# Recognition of a DUF2917 protein by a minibinder

The starting design was a 77-residue minibinder, modelled with its first strand paired against a strand of its target, a DUF2917 domain-containing protein from an unclassified Massilia.

Target sequence: MEWRTHPALAGKLHPNHPDDIQVIIHDGGRRITSLHPELAWVTISGVEGDIFTGRVIISPTQLVTVRINQSIRFIATGTGHPLMVSEKYIKERGSWHIHGCSKCGFAELFDAPSDLVKVIFPAMPADAVLDTFTSFCPLCDGVQAIESRQAPERH

Starting binder sequence: MELNAYFVRLSNGDSYLIIQLSDDESYEFRYDESELKIFKSPKGMIEFVEKLQGKSFSSKEEIRYFVLQFVEENEKQ

Backbone model:
Amino acid sequence: MEWRTHPALAGKLHPNHPDDIQVIIHDGGRRITSLHPELAWVTISGVEGDIFTGRVIISPTQLVTVRINQSIRFIATGTGHPLMVSEKYIKERGSWHIHGCSKCGFAELFDAPSDLVKVIFPAMPADAVLDTFTSFCPLCDGVQAIESRQAPERH
Amino acid sequence: MELNAYFVRLSNGDSYLIIQLSDDESYEFRYDESELKIFKSPKGMIEFVEKLQGKSFSSKEEIRYFVLQFVEENEKQ
């Protein structure tokens, strides 16, 4: 039950159901889907570092890829609701620095950076190495910059 | 005409301004980094894209003209 005292979830757990939390669920950002994100109740079942696992306990109203009883991964996002994340996003997020949205400060993405750039710049040369790109915030009409972290130097 | 603007920089120094008018239509303006001081930082990239989002245009040629003038004015700082 490590998540009950996890500092990243402080004040966000249901007061009478200490394993339940509201999580932003989605079918992707604006360039990936026309469907909007939803808040869903999730029963937490695990944590590994800063990444949580839980089960969706409500039926989404209009999303098509997320269903009741589905197991999801999610992360804390600071003062807002936790965010459902894909395995691909988890694997990619360490390679990028996401400069928070110019309007709301949100510093995560709904989609893996590699998938976003394919939608934004489909003509990008196949052998190109991406350094930085901009994208629209998935929560508002602001702009984020997504910057590649340089290869580690010798320590 | 309504637009969505994106900036993309590659590690080889090539930079692109991607302007999308609809799902089927986009324009690409290629720059090299030696011409564009504003694109050296993520903050500059964000500010540039934001200023483009606030504009309305009637043609591709008008967009191209505005982009060229905007970049020139900001690089004269």
């Amino acid at each position: 039950m490590e998540w009950r005292t996890h500092p990243a979830l402080a004040g966000k757990l249901h007061p009478n159901h200490p394993d339940d939390i509201q999580v932003i669920i989605h079918d992707g950002g604006r360039r990936i889907t026309s469907l909007h994100p939803e808040l869903a109740w999730v029963t937490i079942s695990g944590v590994e570092g800063d990444i949580f696992t839980g089960r969706v306990i409500i039926s989404p109203t209009q999303l098509v890829t997320v269903r009741i009883n589905q197991s999801i991964r999610f992360i804390a996002t600071g003062t807002g609701h936790p965010l459902m994340v894909s395995e691909k996003y988890i694997k990619e997020r360490g390679s990028w620095h996401i400069h928070g949205c110019s309007k709301c400060g949100f510093a995560e993405l709904f989609d893996a950076p590699s998938d976003l750039v394919k939608v934004i710049f489909p003509a990008m040369p196949a052998d190109a190495v991406l350094d930085t790109f901009t994208s629209f915030c998935p929560l508002c009409d602001g702009v984020q910059a997504i910057e590649s972290r340089q290869a580690p130097e010798r320590h | 005409m309504e637009l969505n603007a994106y900036f993309v920089r590659l590690s080889n120094g090539d930079s692109y301004l991607i302007i999308q008018l609809s799902d089927d239509e986009s324009y690409e303006f290629r720059y090299d980094e030696s011409e564009l001081k504003i694109f050296k930082s993520p903050k500059g990239m964000i500010e540039f894209v934001e200023k483009l989002q606030g504009k309305s245009f009637s043609s591709k040629e008008e967009i191209r003209y505005f982009v060229l003038q905007f970049v020139e004015e900001n690089e004269k700082q």

Every structure and every verdict on binding here came from computation, and none from measurement.

Binder residues F7, R9 and S11 made backbone hydrogen bonds along target residues V129 to T134. Beside this pairing, the binder's V8, Y16, I18 and E28 gathered around target F121, while its first helix lay across target T132, T134 and V143 to A145. Each round tested one substitution in the parent sequence, meaning the best design up to that point.

## The paired strand and its neighbour

In round 1, L10I was predicted to be damaging. Leucine, on the binder's first strand, had rested against target M124, A128 and L130, whereas isoleucine reached only A128, and the binder shifted. The two are equal in size, so the loss probably reflected shape: isoleucine branches closer to the backbone.

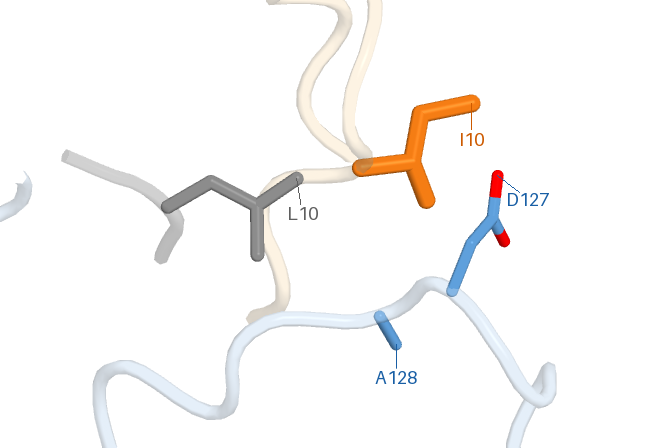
L10I near target D127 and A128, with the old binder overlaid on the new pose, the old side chain gray, the new one orange and target residues blue. These views use one predicted model apiece and draw its polar contacts as dashes; the text goes by what most predictions agree on, which may be fewer bonds.

Round 2 introduced R9V, which was predicted to be advantageous. Valine gave up arginine's salt bridge to target D131 but preserved the backbone hydrogen bonds to D131 and T132, and binder M45 gained packing against target F133 and T134. Valine's preference for strands may have steadied the pairing enough to outweigh the lost charge. R9V entered the parent sequence.

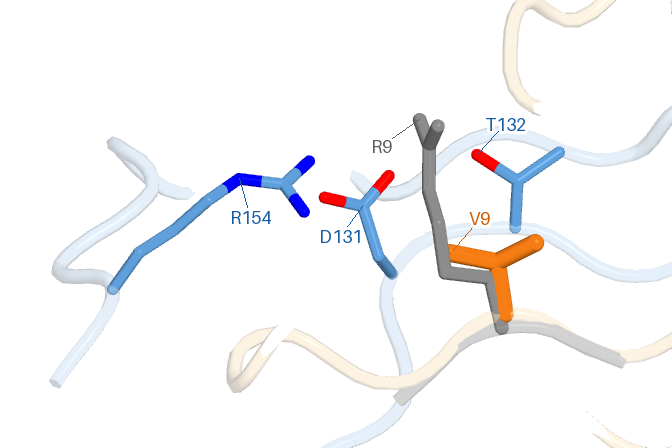
R9V beside target D131, T132 and R154.

Q20R, on the second strand, was predicted to be advantageous in round 3. Glutamine had touched and hydrogen-bonded to target R31; arginine bonded instead to the backbone of target V119 and I120, while binder N4 picked up a hydrogen bond to target R31. Arginine's long side chain, rich in hydrogen-bond donors, plausibly suited the carbonyls of this helical segment. The parent sequence now carried R9V+Q20R.

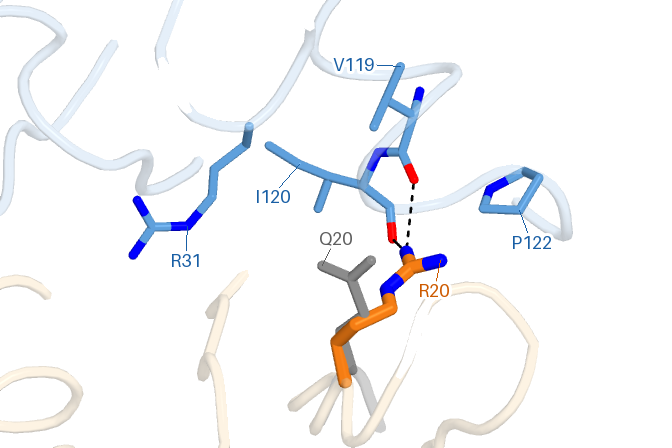
Q20R with target R31, V119, I120 and P122.

## Packing from strand and helix

Round 4 tested Y6L, and the prediction was severely damaging. The first-strand tyrosine had packed against target I120 and F136. Leucine lost both contacts and, in a shifted pose, took over the backbone bonding to target T134 from binder F7. Binder R20 also came near the like-charged target R31. The aromatic ring may have helped hold the strands in alignment.

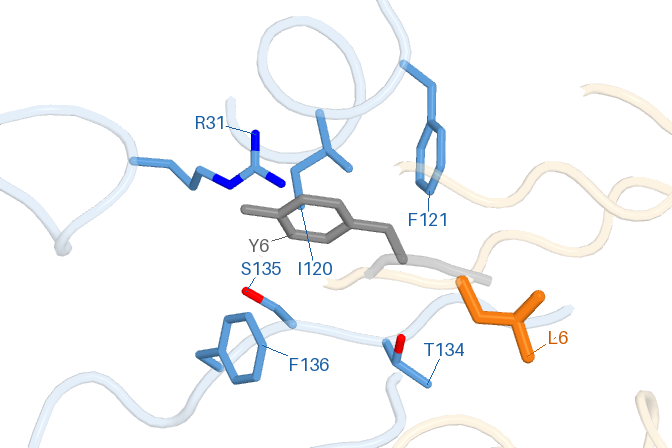
Y6L among target R31, I120, F121 and T134 to F136.

In round 5, the helix substitution I46F was predicted to be highly damaging. Phenylalanine met the same target residues as isoleucine, V143, Q144 and A145, so the local contacts did not explain the result. Elsewhere, binder M45 lost target T132 and F133, and binder R20 lost its bond to target I120, suggesting that the extra bulk disturbed the wider fit.

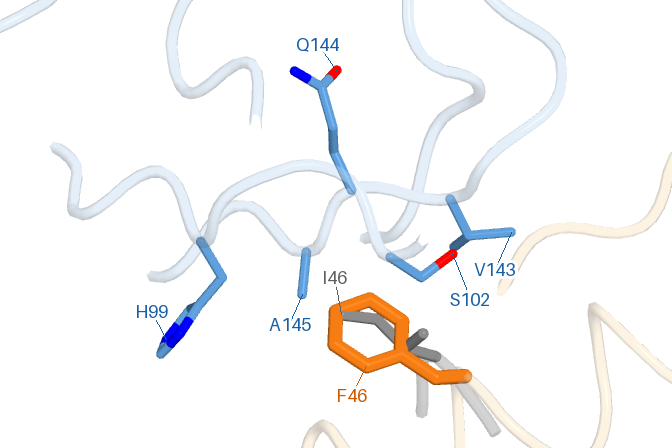
I46F with target H99, S102 and V143 to A145.

## The first strand and the loop beyond it

S11H was predicted to be strongly damaging in round 6. Serine, in the loop after the first strand, had nestled against target V129 and hydrogen-bonded to its backbone. Histidine lay against target D127 instead, the pose moved, and binder N4 and Y6 both left target F136. The ring was probably too large for serine's place.

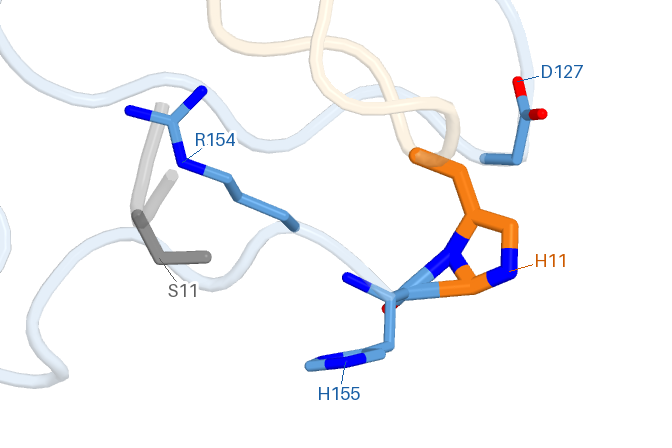
S11H near target D127, R154 and H155, with the old binder overlaid on the new pose.

Round 7 brought V8G, predicted to be tolerated with little net change. Valine had packed against target F121 and F133, which glycine only grazed. Binder L10 and Y16 gained contact with target M124, while binder R20 lost its bonds to the target backbone. Gains and losses may have balanced, and the parent sequence kept valine.

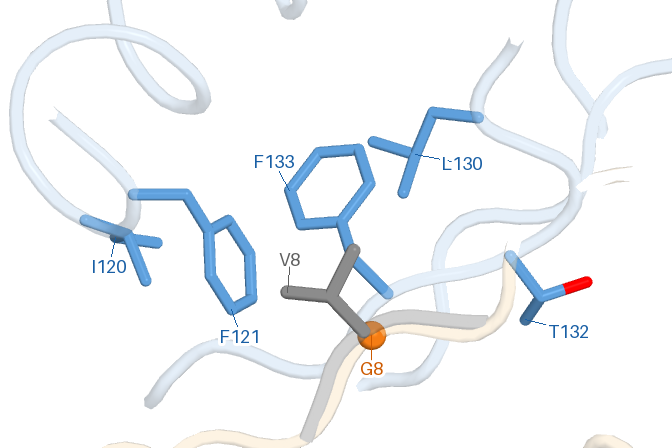
V8G amid target I120, F121, L130, T132 and F133.

For V9Y, in round 8, the predicted effect was severely damaging. Valine's backbone had paired with target D131 and T132; tyrosine's paired with target V129, while the residue also hydrogen-bonded to target D131 and leaned on D131 and R154. Binder A5 replaced F7 opposite target T134. The strand had apparently slipped by two residues, at a cost the new contacts did not repay.

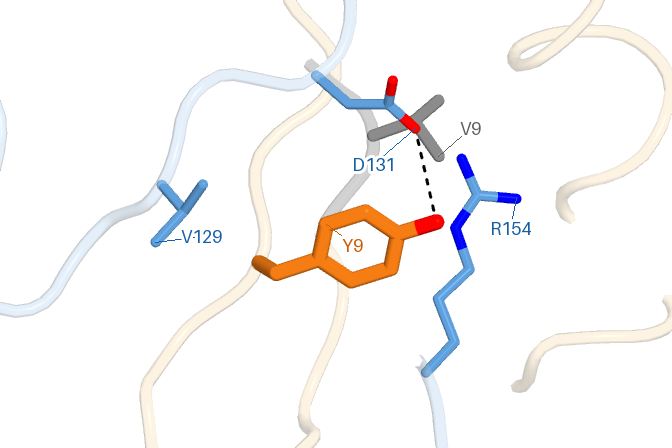
V9Y with target V129, D131 and R154, the old binder superimposed on the new pose.

## Around target F136 and V143

N4Y was predicted to be tolerated in round 9, leaving matters about even. Tyrosine kept this first-strand position in contact with target F136 but lacked asparagine's hydrogen bond to target R31. Binder R20 again lost its bonds to target V119 and I120 without evident penalty, so those bonds alone may not have explained the earlier benefit of Q20R. The substitution was not retained.

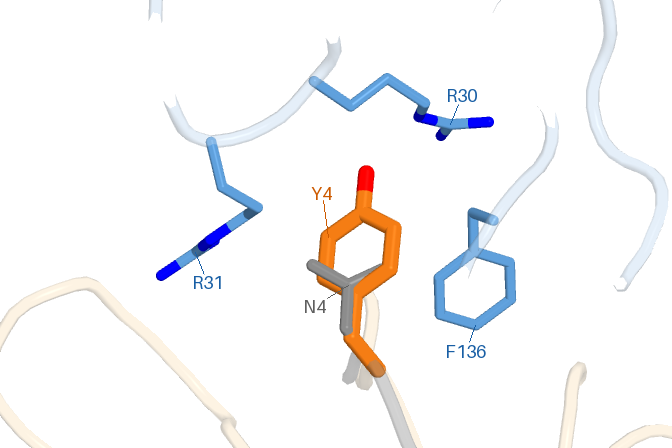
N4Y beside target R30, R31 and F136.

In round 10, E50T was predicted to be tolerated and essentially neutral. Glutamate, on the binder helix, had hydrogen-bonded to target S102 and rested on target V143; the shorter threonine merely brushed them. Those contacts seemed to contribute little, and the parent sequence stayed as it was.

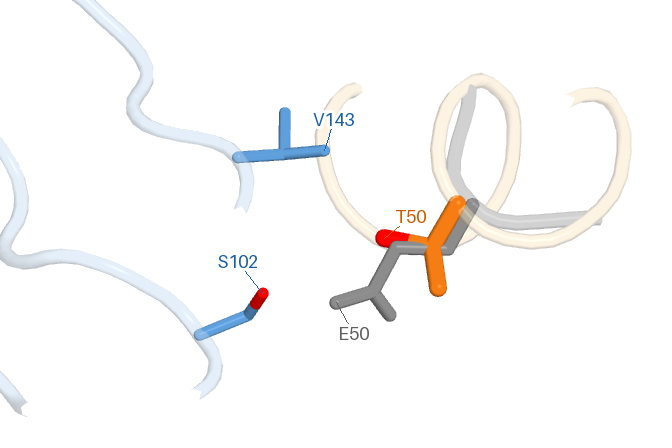
E50T opposite target S102 and V143.

## The two ends of the strand pairing

Round 11 made the substitution L10Y, predicted to be very damaging. Leucine had contacted target A128 and L130, whereas tyrosine lay against target P125 and A128. The binder shifted, and its A5 displaced F7 as the partner of target T134. Both replacements for L10 had now lost target L130 and moved the binder, suggesting that leucine's fit helped fix the pose.

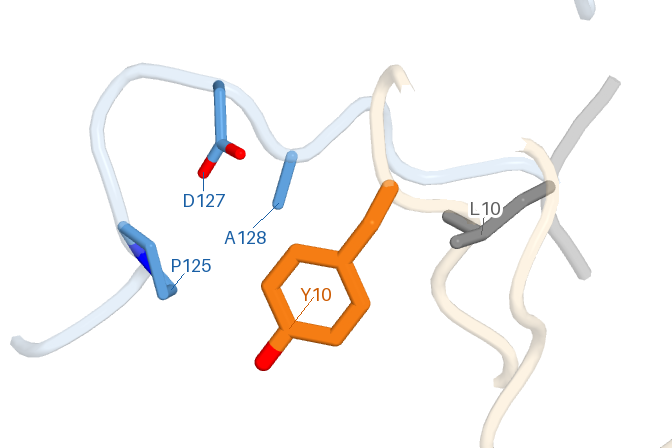
L10Y near target P125, D127 and A128, with the old binder overlaid on the new pose.

S11T, in round 12, was predicted to be severely damaging. Threonine preserved serine's hydrogen bonds to target V129 but packed against target D131 in place of V129. Binder V8 lost target F133, and binder R20 approached the positive charge of target R31. Even one added methyl group appeared hard to accommodate.

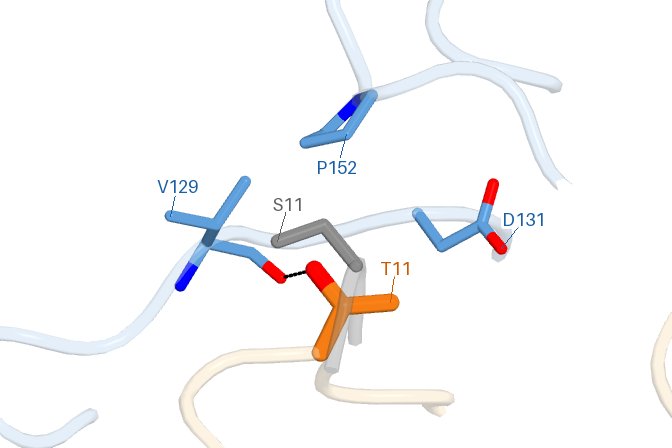
S11T with target V129, D131 and P152.

The prediction for Q53E in round 13 was damaging. Glutamine, in a loop after the binder helix, had lain against target F136, while glutamate found no lasting partner. A carboxylate is costly to strip of water and was probably a poorer neighbour for the aromatic ring than a neutral amide.

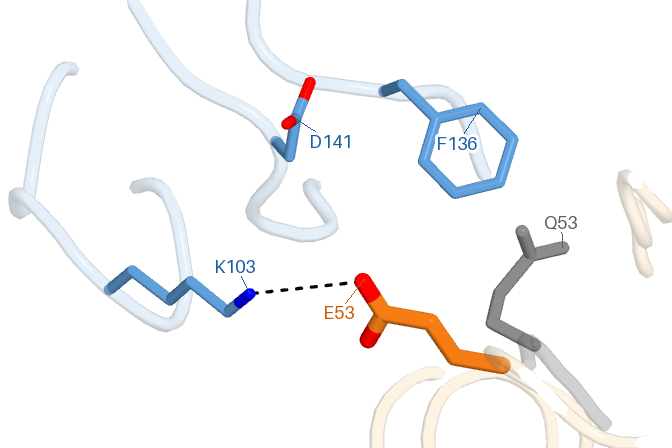
Q53E near target K103, F136 and D141.

Round 14 tested S11K, which was predicted to be highly damaging. Lysine surrendered serine's hold on target V129 and only skimmed target D127. The pose changed, and binder F7 lost its pairing with target T134. Histidine, threonine and lysine differ in chemistry but are all larger than serine, which pointed to limited room.

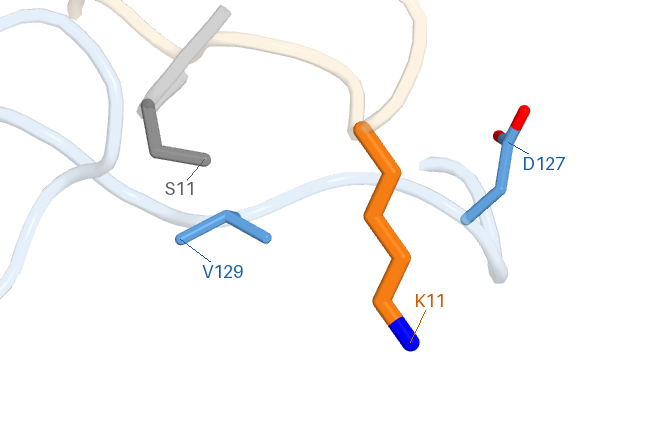
S11K beside target D127 and V129, the old binder superimposed on the new pose.

## The aromatic rings of the target

In round 15, Y16L was predicted to be strongly damaging. The second-strand tyrosine had packed against target F121, but leucine made no persistent contact with the target. Binder E28 also lost that ring, and a new contact to it from binder Y6 did not compensate. Leucine probably lacked the necessary reach and flat surface.

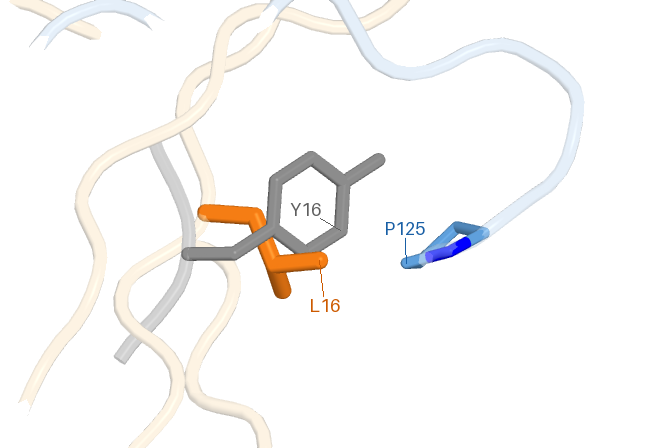
Y16L shown with target P125.

N4I was predicted to be tolerated in round 16, with no appreciable change. Isoleucine stayed against target F136 without asparagine's hydrogen bond to target R31, while binder P42 and V49 gained contact with target E147 and F136, respectively. As with tyrosine, the bond seemed dispensable. The substitution was not carried forward.

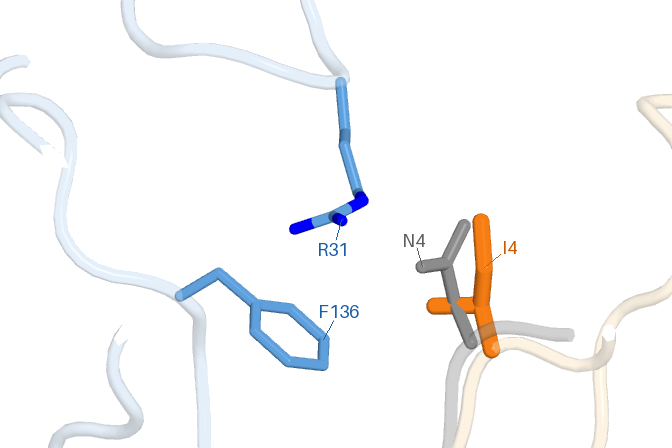
N4I beside target R31 and F136.

## The interface as a whole

The best design overall was R9V+Q20R, which was predicted to bind better than the starting design.

Final binder sequence: MELNAYFVVLSNGDSYLIIRLSDDESYEFRYDESELKIFKSPKGMIEFVEKLQGKSFSSKEEIRYFVLQFVEENEKQ

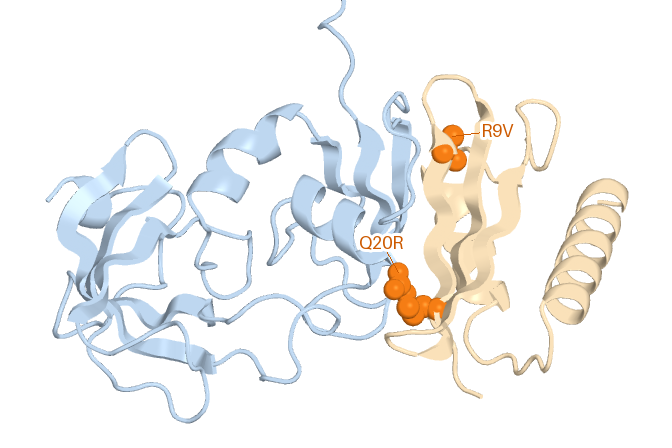
The whole final complex, with the target pale blue, the binder pale orange and its substituted side chains, V9 and R20, as orange spheres.

The predictions favored a binder whose positions 7, 9 and 11 paired through the backbone with target V129 to T134. Among the residues tested, they preferred an aromatic tyrosine at binder position 6, a compact, strand-forming valine at 9, leucine at 10 and a small serine at 11. Around that strand, they favored tyrosine at 16 against target F121, arginine at 20 near the backbone of target V119 and I120, isoleucine at 46 over target V143 to A145, and neutral glutamine at 53 beside target F136.

Binder positions 4, 8 and 50 accepted the substitutions tried, without predicted gain. The changes to avoid, on these predictions, were added bulk at 11 or 46, tyrosine at 9 or 10, branching near the backbone at 10, leucine in place of the rings at 6 and 16, and negative charge at 53. Every substitution that shifted the binder's pose was predicted to be damaging, whatever new contacts it brought.